# Substitutions in a minibinder against a DUF5105 domain-containing protein

The starting design is an 85-residue minibinder: GSLLKDIKIVKNGKRIFVEGVDKYGNKSRHVIFPKKRKIVSLFLNADTGNIDTLRHSIDLDSDEPSEKEILDIVDDDVKIFLAAQ

Its target is a DUF5105 domain-containing protein from Lachnospiraceae, or possibly one domain of it: MKKGKKPVLRKVGITALLLFSAFGLSACKPKYGKNETPVMTTAAANVEINMDFDQIHNDVVENMDPKDYPFVKSLNISGDNSTKMVTVTAEIMDNVSTEALNLFLKNLMENIANEAAIQDFRYTRSTDTEFGSFFKKYGVHYTITRGEETVEDVTVNPGDSFPFQG

A model of the two together, with the target as the first chain:
């Protein structure tokens, strides 16, 4: 209905009133008025949380502004929780400087680690000075192509430094 | 005031991260998606080590919420977490 829906109502917008009633899942706004409840899930301390790599891919691609990386023609992020490896493939245009590619890769890995930290609090967020701790547990295989040429094909083991810097 | 101390608020692209610690030592990380009108709140229980995750929509007056709006939204989720303990 209204654009800036006043908070107390929709919620969803979770107000104290919403704490007193059962709420369903969802960020989607039902047609029947407010019927959204916060959904809380618990992971026990010793339970390993597997990453949802489809969600990581979608969220990273959404968060990175394509105006900052216009030379990236395609990007795919996937991974394997059993091998603890992230797989990145990207196609770039011709005439991309090493500096521009390295900045893209740095920001990409920072964003991947941040999304992992949203799925499991035990991972730290990336900061200005270090990547999030997700990459202490997961390695990365990344492949960068330009046309039909592979210009990077690099495997970084868990805990090892990436070869690039921004 | 806020239910959290040691608060850090960091913008990252289209997301706002808020991190802090409540008076019981539980740590939290809150991620606000202003354009999507959503929040994800993660809590690390200081006593058990359990991780609770709370996901829901939020109302905002604009896509650029003030610090007060951000912290009010976060405090509501901290209250939900504490009430569930």
């Amino acid at each position: 209905m209204k654009k800036g829906k006043k908070p107390v109502l929709r919620k969803v917008g979770i107000t104290a009133l919403l704490l007193f009633s059962a709420f369903g899942l969802s960020a989607c706004k039902p047609k029947y008025g407010k019927n959204e409840t916060p959904v809380m899930t618990t992971a026990a301390a010793n339970v390993e949380i597997n990453m949802d790599f489809d969600q990581i891919h979608n969220d990273v691609v959404e968060n990175m502004d394509p105006k900052d990386y216009p030379f990236v023609k395609s990007l795919n992020i996937s991974g394997d929780n059993s091998t603890k490896m992230v797989t990145v493939t990207a196609e770039i245009m011709d005439n991309v400087s090493t500096e521009a590619l390295n900045l893209f890769l740095k920001n990409l890995m920072e964003n991947i680690a941040n999304e992992a930290a949203i799925q499991d609090f035990r991972y730290t967020r990336s900061t200005d000075t270090e990547f999030g701790s997700f990459f202490k547990k997961y390695g990365v295989h990344y492949t960068i192509t330009r046309g039909e040429e592979t210009v990077e094909d690099v495997t970084v083991n868990p805990g090892d430094s990436f070869p690039f810097q921004g | 005031g806020s239910l959290l101390k040691d608060i850090k608020i960091v913008k990252n692209g289209k997301r706002i991260f808020v991190e802090g610690v409540d008076k019981y030592g539980n740590k939290s990380r809150h991620v606000i998606f202003p354009k999507k009108r959503k929040i994800v709140s993660l809590f690390l229980n200081a006593d058990t080590g359990n991780i609770d995750t709370l996901r829901h929509s939020i109302d905002l007056d604009s896509d650029e919420p003030s610090e007060k709006e951000i912290l009010d939204i976060v405090d509501d989720d901290v209250k939900i977490f504490l009430a569930a303990q």

All structures and outcomes here are computed predictions, not assay results.

The binder's fifth strand pairs with a target strand at Thr41 and Ala43. Side chains from the binder's sheet cover target Ile118, on a helix, and Phe121 and Arg125, in the following loop. Binder Lys14 and Arg15 meet a polar patch around target Glu62 and Asn63.

## R29T

R29T, in the binder's third strand, ranks far lower than the starting design. Arg29 hydrogen-bonds to the backbone of target Ala117, Phe121 and Tyr123, whereas threonine only rests against Phe121. It is probably too short to reach those backbone groups, and contacts gained elsewhere do not appear to compensate.

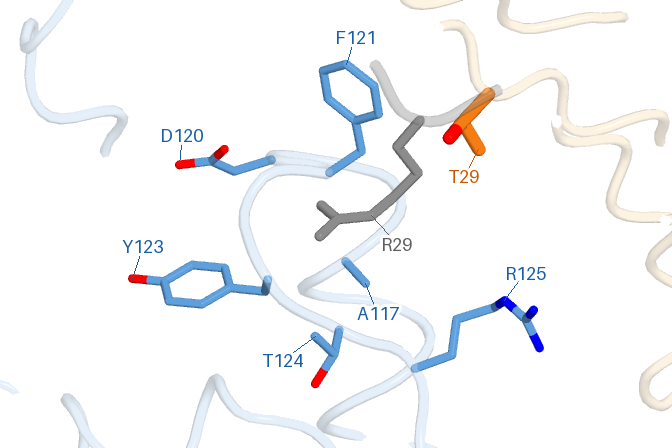
R29T near target Ala117, Phe121 and Tyr123, with the old side chain gray, the new one orange and target residues blue. In every panel, a dashed line is a polar contact in that particular model; the text follows the consensus of the predictions, so the two can differ.

## N50D/T53I

The fifth-strand mutant N50D/T53I ranks higher and becomes the best design so far. Asp50 keeps asparagine's contacts with target Thr42 and Ala45, and Ile53 keeps the backbone pairing with target Thr41. These unchanged contacts do not explain the gain, and neither substitution can be credited alone.

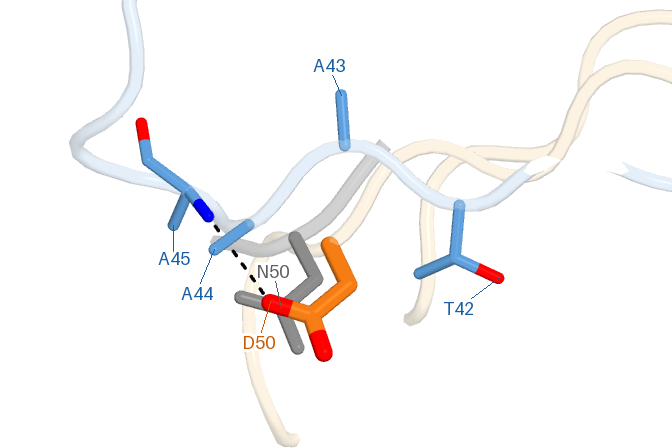
N50D beside target Thr42, Ala44 and Ala45.

## L44K

With L44K in the fourth strand, the design ranks lower. Both leucine and lysine lie against target Phe121, but a charged side chain probably suits this aromatic surface less well.

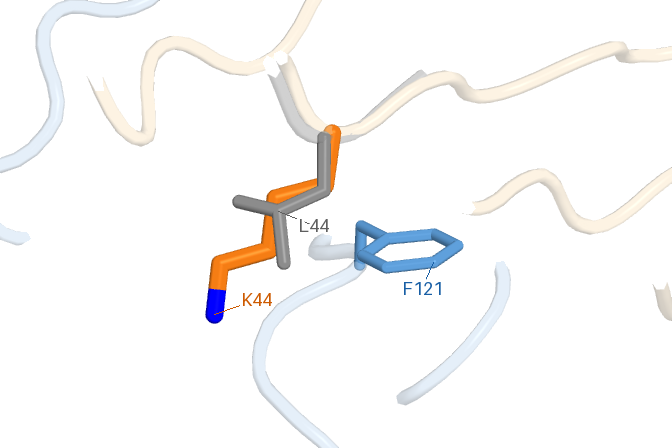
L44K next to target Phe121.

## K27Y/D59I

K27Y/D59I ranks far lower. In the third strand, Tyr27 loses lysine's contact with target Phe121, while binder Val40 and Leu42 come away from target Ile118. In the binder's loop, Ile59 retains a backbone hydrogen bond to target Lys31 and adds contact with Tyr32 and Gly33. The losses across the sheet may outweigh that addition.

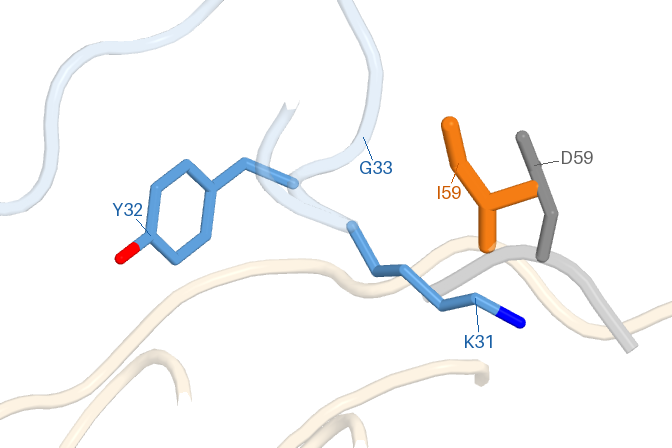
D59I alongside target Lys31, Tyr32 and Gly33.

## E19K/I51K

Combining E19K and I51K gives a mutant that ranks far lower, with no reliable placement on the target. Previously, second-strand Glu19 forms a salt bridge with target Arg125, and fifth-strand Ile51 sits against target Phe121 and Arg122. Either lysine could be repelled by the nearby arginine.

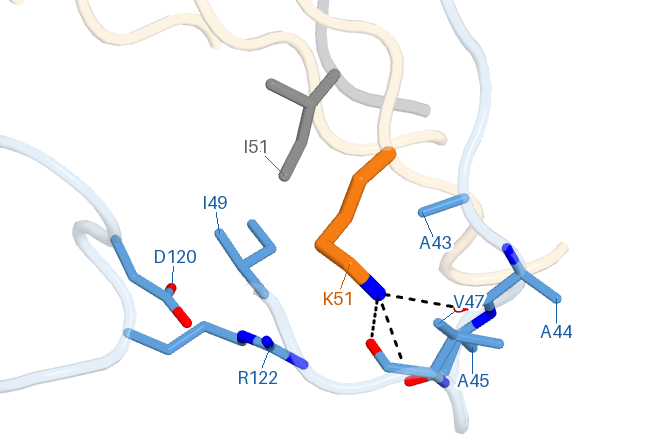
I51K among target Ala43, Asp120 and Arg122.

## L42V/I80A

L42V/I80A ranks lower. Fourth-strand Leu42 reaches target Ile118, Asp120 and Phe121, but valine reaches only Phe121. In the binder's helix, Ala80 gives up isoleucine's contacts with target Leu19 and Tyr32 and merely grazes Met40. Reduced packing at either site could account for the drop.

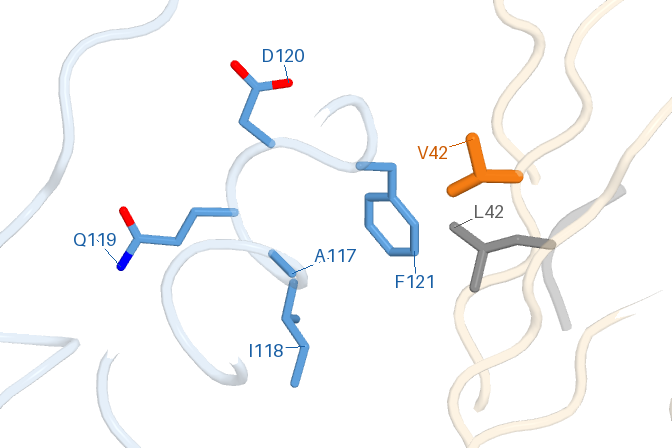
L42V facing target Ile118, Asp120 and Phe121.

## S28M/G49V

The S28M/G49V mutant ranks lower. Third-strand Met28, like serine, hardly meets target Phe121. Fifth-strand Val49 makes fuller contact with target Ala45 than glycine does, but binder Leu42 and Asp52 lose packing against target Asp120 and Thr42, respectively. The added bulk may disturb the neighboring fit.

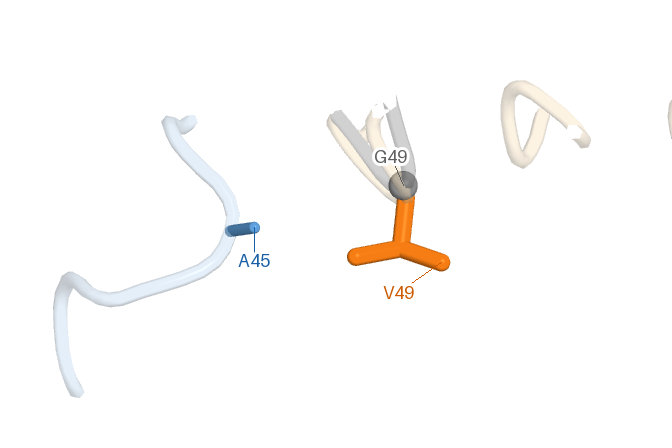
G49V beside target Ala45.

## I53A/D59S

I53A/D59S ranks far lower than the best design so far. Ala53 preserves the backbone pairing with target Thr41, while Ser59 loses the backbone hydrogen bond to target Lys31. Alanine favors strands less than isoleucine and may loosen the binder's pairing edge, though its effect is not isolated.

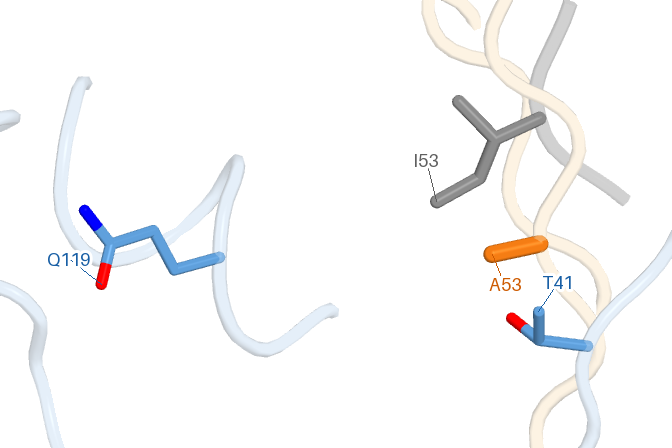
I53A near target Thr41 and Gln119.

## E19Y/D76V

With E19Y/D76V, the design ranks far lower and its position on the target is uncertain. Tyrosine cannot reproduce the salt bridge from binder Glu19 to target Arg125. That seems the likelier cause, since Asp76, on the binder's helix, only brushes target Lys31, but valine could also contribute.

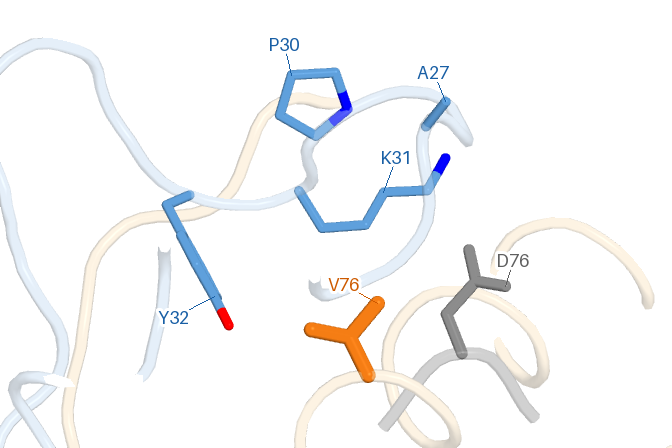
D76V near target Pro30, Lys31 and Tyr32.

## S57D

S57D, at the end of the fifth strand, ranks lower. Ser57 hydrogen-bonds to target Glu36 through both side chain and backbone. Aspartate keeps the backbone pairing with target Gly33 but loses the bonds to Glu36, whose negative charge probably repels it.

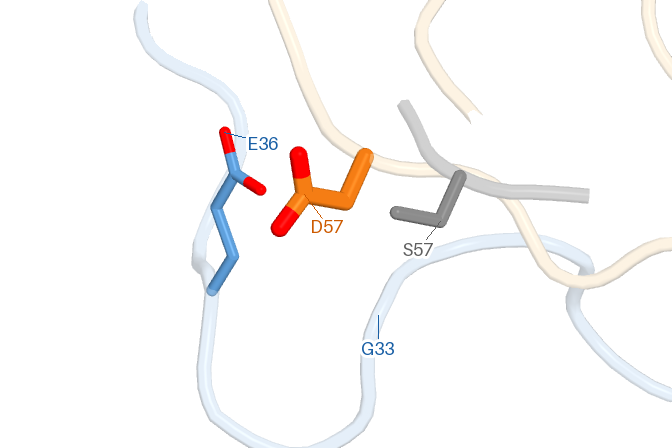
S57D with target Gly33 and Glu36.

## R15D/A84E

R15D/A84E ranks far lower and yields no dependable model of the complex. Second-strand Arg15 forms a salt bridge with target Glu115 and hydrogen-bonds to target Asn63 and the backbone of target Asp59. Aspartate probably suits this acidic patch poorly. Ala84, in the binder's helix, only skims target Met40, although its substitution may share responsibility.

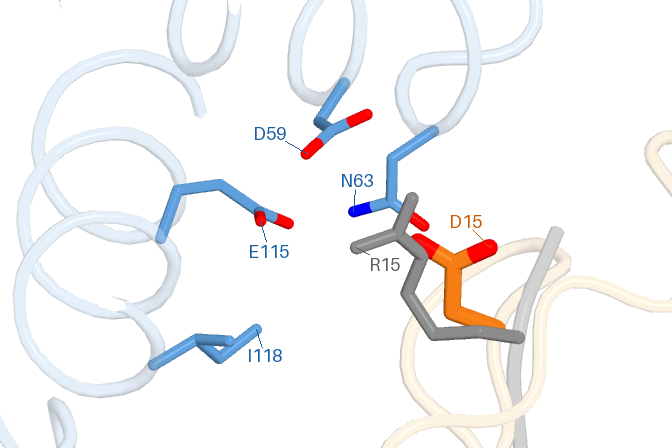
R15D among target Asp59, Asn63 and Glu115.

## R29A/D50E

Together, R29A and D50E rank far lower, and the binder cannot be placed with confidence. Alanine removes the group that hydrogen-bonds to the target backbone around Phe121, so the result is consistent with R29T. The longer Glu50 might also upset the contacts that Asp50 makes with target Thr42 and Ala45.

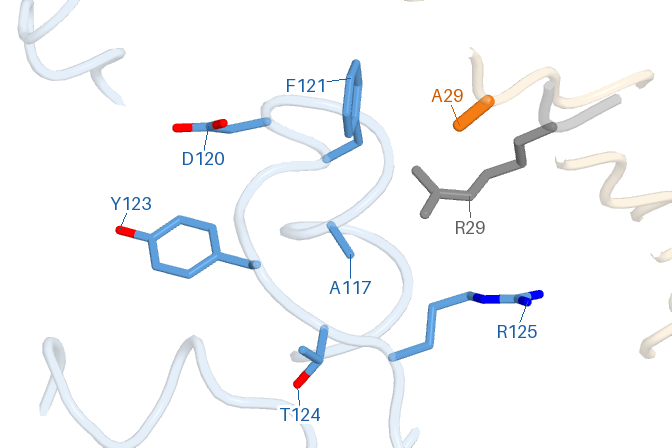
R29A opposite target Ala117, Phe121 and Tyr123.

## K14E

The loop substitution K14E ranks lower. Glutamate keeps the backbone hydrogen bond to target Asn63 but loses lysine's bond to the backbone of target Glu62. Its side chain cannot donate that bond, which plausibly carries a cost in this design.

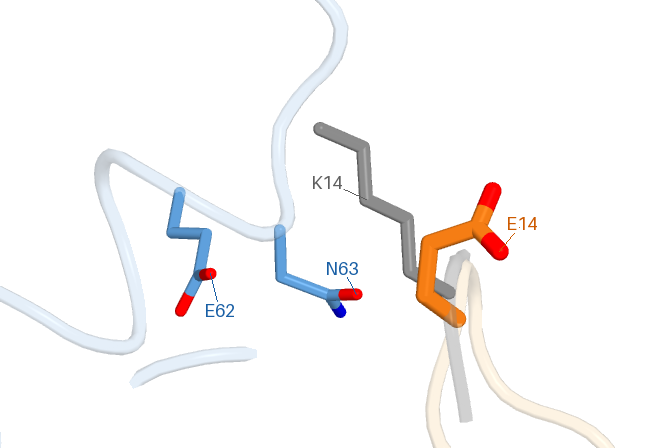
K14E beside target Glu62 and Asn63.

## D59P

D59P ranks higher and is carried forward with N50D/T53I. Proline gives up the backbone hydrogen bond from binder Asp59 to target Lys31 and lightly touches target Pro30. Meanwhile, binder Arg55 gains backbone pairing with target Val39. Proline may restrict the loop to a shape that suits the adjoining strand.

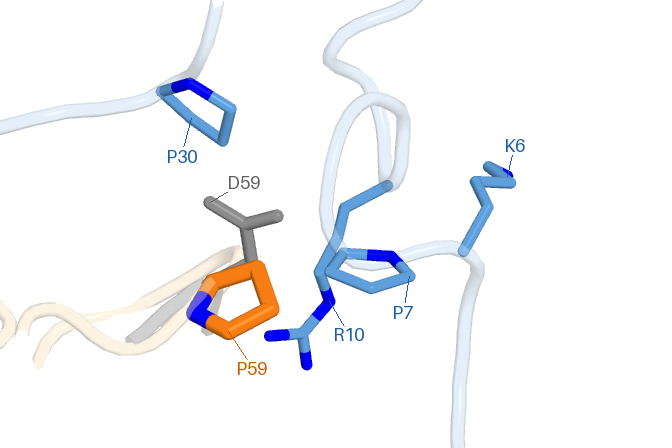
D59P near target Pro7, Arg10 and Pro30, with the old binder laid onto the new pose.

## N12F/F17W

N12F/F17W ranks higher, making it the best design so far. First-strand Phe12 trades asparagine's hydrogen bonds to target Asn63 and Asn114 for packing along target Glu110, Asn111 and Asn114. Second-strand Trp17 keeps phenylalanine's contacts with target Asn114, Ile118 and Arg125 and adds Ala117. Broader coverage of the target helix by the pair may outweigh the losses, which include the pairing through binder Arg55 and a salt bridge from binder Lys36 to target Glu62.

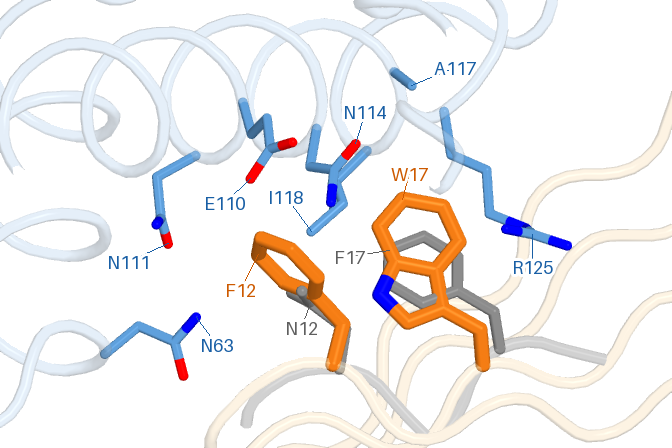
N12F/F17W by target Asn111, Asn114, Ala117 and Ile118.

## H56Y/A84V

H56Y/A84V ranks about the same and is not kept. Fifth-strand Tyr56 meets target Tyr32 and Pro38 as histidine does, and Val84 makes fuller contact with target Met40. The fifth strand gains backbone pairing, but binder Glu19 loses its salt bridge to target Arg125, so the changes may cancel.

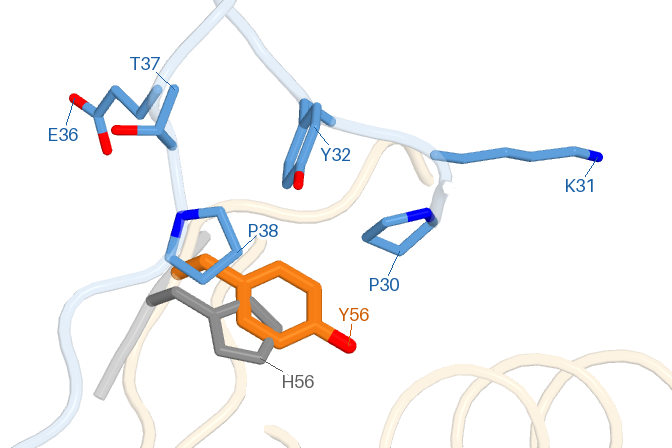
H56Y near target Tyr32 and Pro38.

## K8Q/K14E

K8Q/K14E leaves the ranking essentially unchanged and is not adopted. First-strand Gln8 just reaches target Arg125, where lysine has no stable contact. Glu14 again loses the bond to target Glu62 and sits near its like charge. The binder shifts and sheds other contacts, including the salt bridge to target Arg125. The contacts do not explain why this pair is tolerated when K14E alone, in an earlier design, is not.

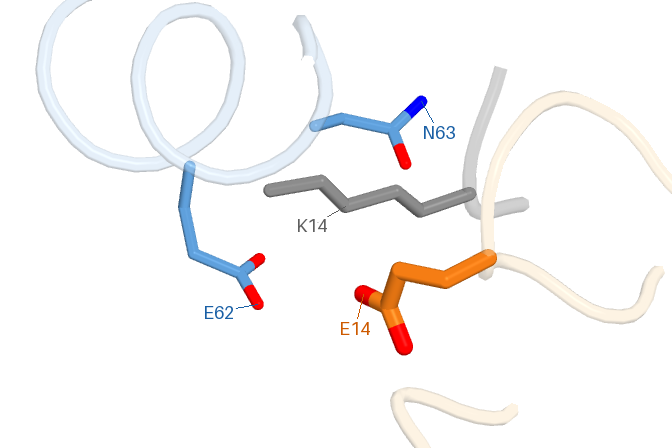
K14E with target Glu62 and Asn63.

## F33Y

F33Y, in the third strand, ranks about level with the best design so far, which stays in place. Phe33 lies against target Asp59 and Ile118, while tyrosine makes only glancing contact with these and Glu115. Close packing here may matter little.

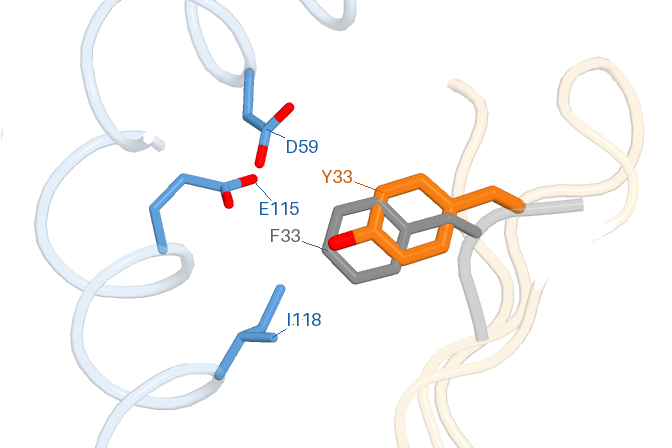
F33Y near target Asp59, Glu115 and Ile118.

## N12F/F17W/N50D/T53I/D59P

The best design overall carries N12F/F17W/N50D/T53I/D59P and ranks far higher than the starting design, with a confidently predicted interface.

Final sequence: GSLLKDIKIVKFGKRIWVEGVDKYGNKSRHVIFPKKRKIVSLFLNADTGDIDILRHSIPLDSDEPSEKEILDIVDDDVKIFLAAQ

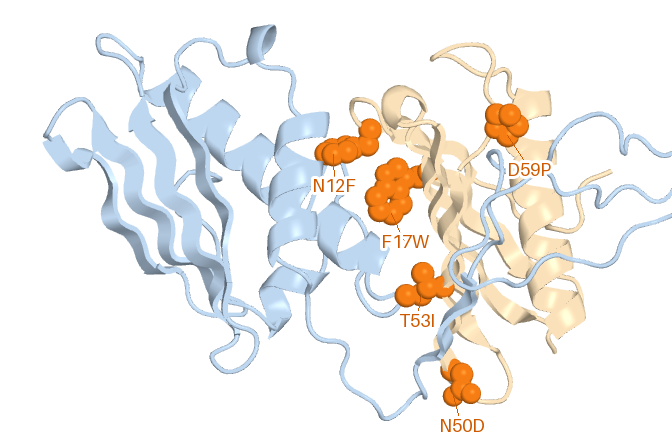
The final complex, with the target pale blue, the binder pale orange and side chains that differ from the start as orange spheres.

The predictions favor a binder sheet that covers target Ile118 and Phe121 with nonpolar side chains, here Val31, Val40, Leu42, Leu44 and Ile51. Beside them, they favor arginine at binder position 29 to reach the target backbone, and the aromatic pair Phe12 and Trp17 against the target helix. Binder Ile51 and Ile53 supply strand pairing, with Asp50 at one end and proline favored in the loop at position 59.

Around this core, the favored polar residues complement the target: binder Arg15 faces target Glu115, binder Ser57 donates hydrogen bonds to target Glu36, and binder Glu19 faces target Arg125, although that salt bridge can lapse without a drop in rank.

Single substitutions argue against shortening binder Arg29 or placing lysine at 44 or aspartate at 57, while the cost of glutamate at 14 appears to depend on context. Paired substitutions suggest, less firmly, avoiding charge reversal at 15, replacement of Glu19, lysine at 51, tyrosine at 27, added bulk at 28 or 49, and smaller side chains at 42, 53 or 80.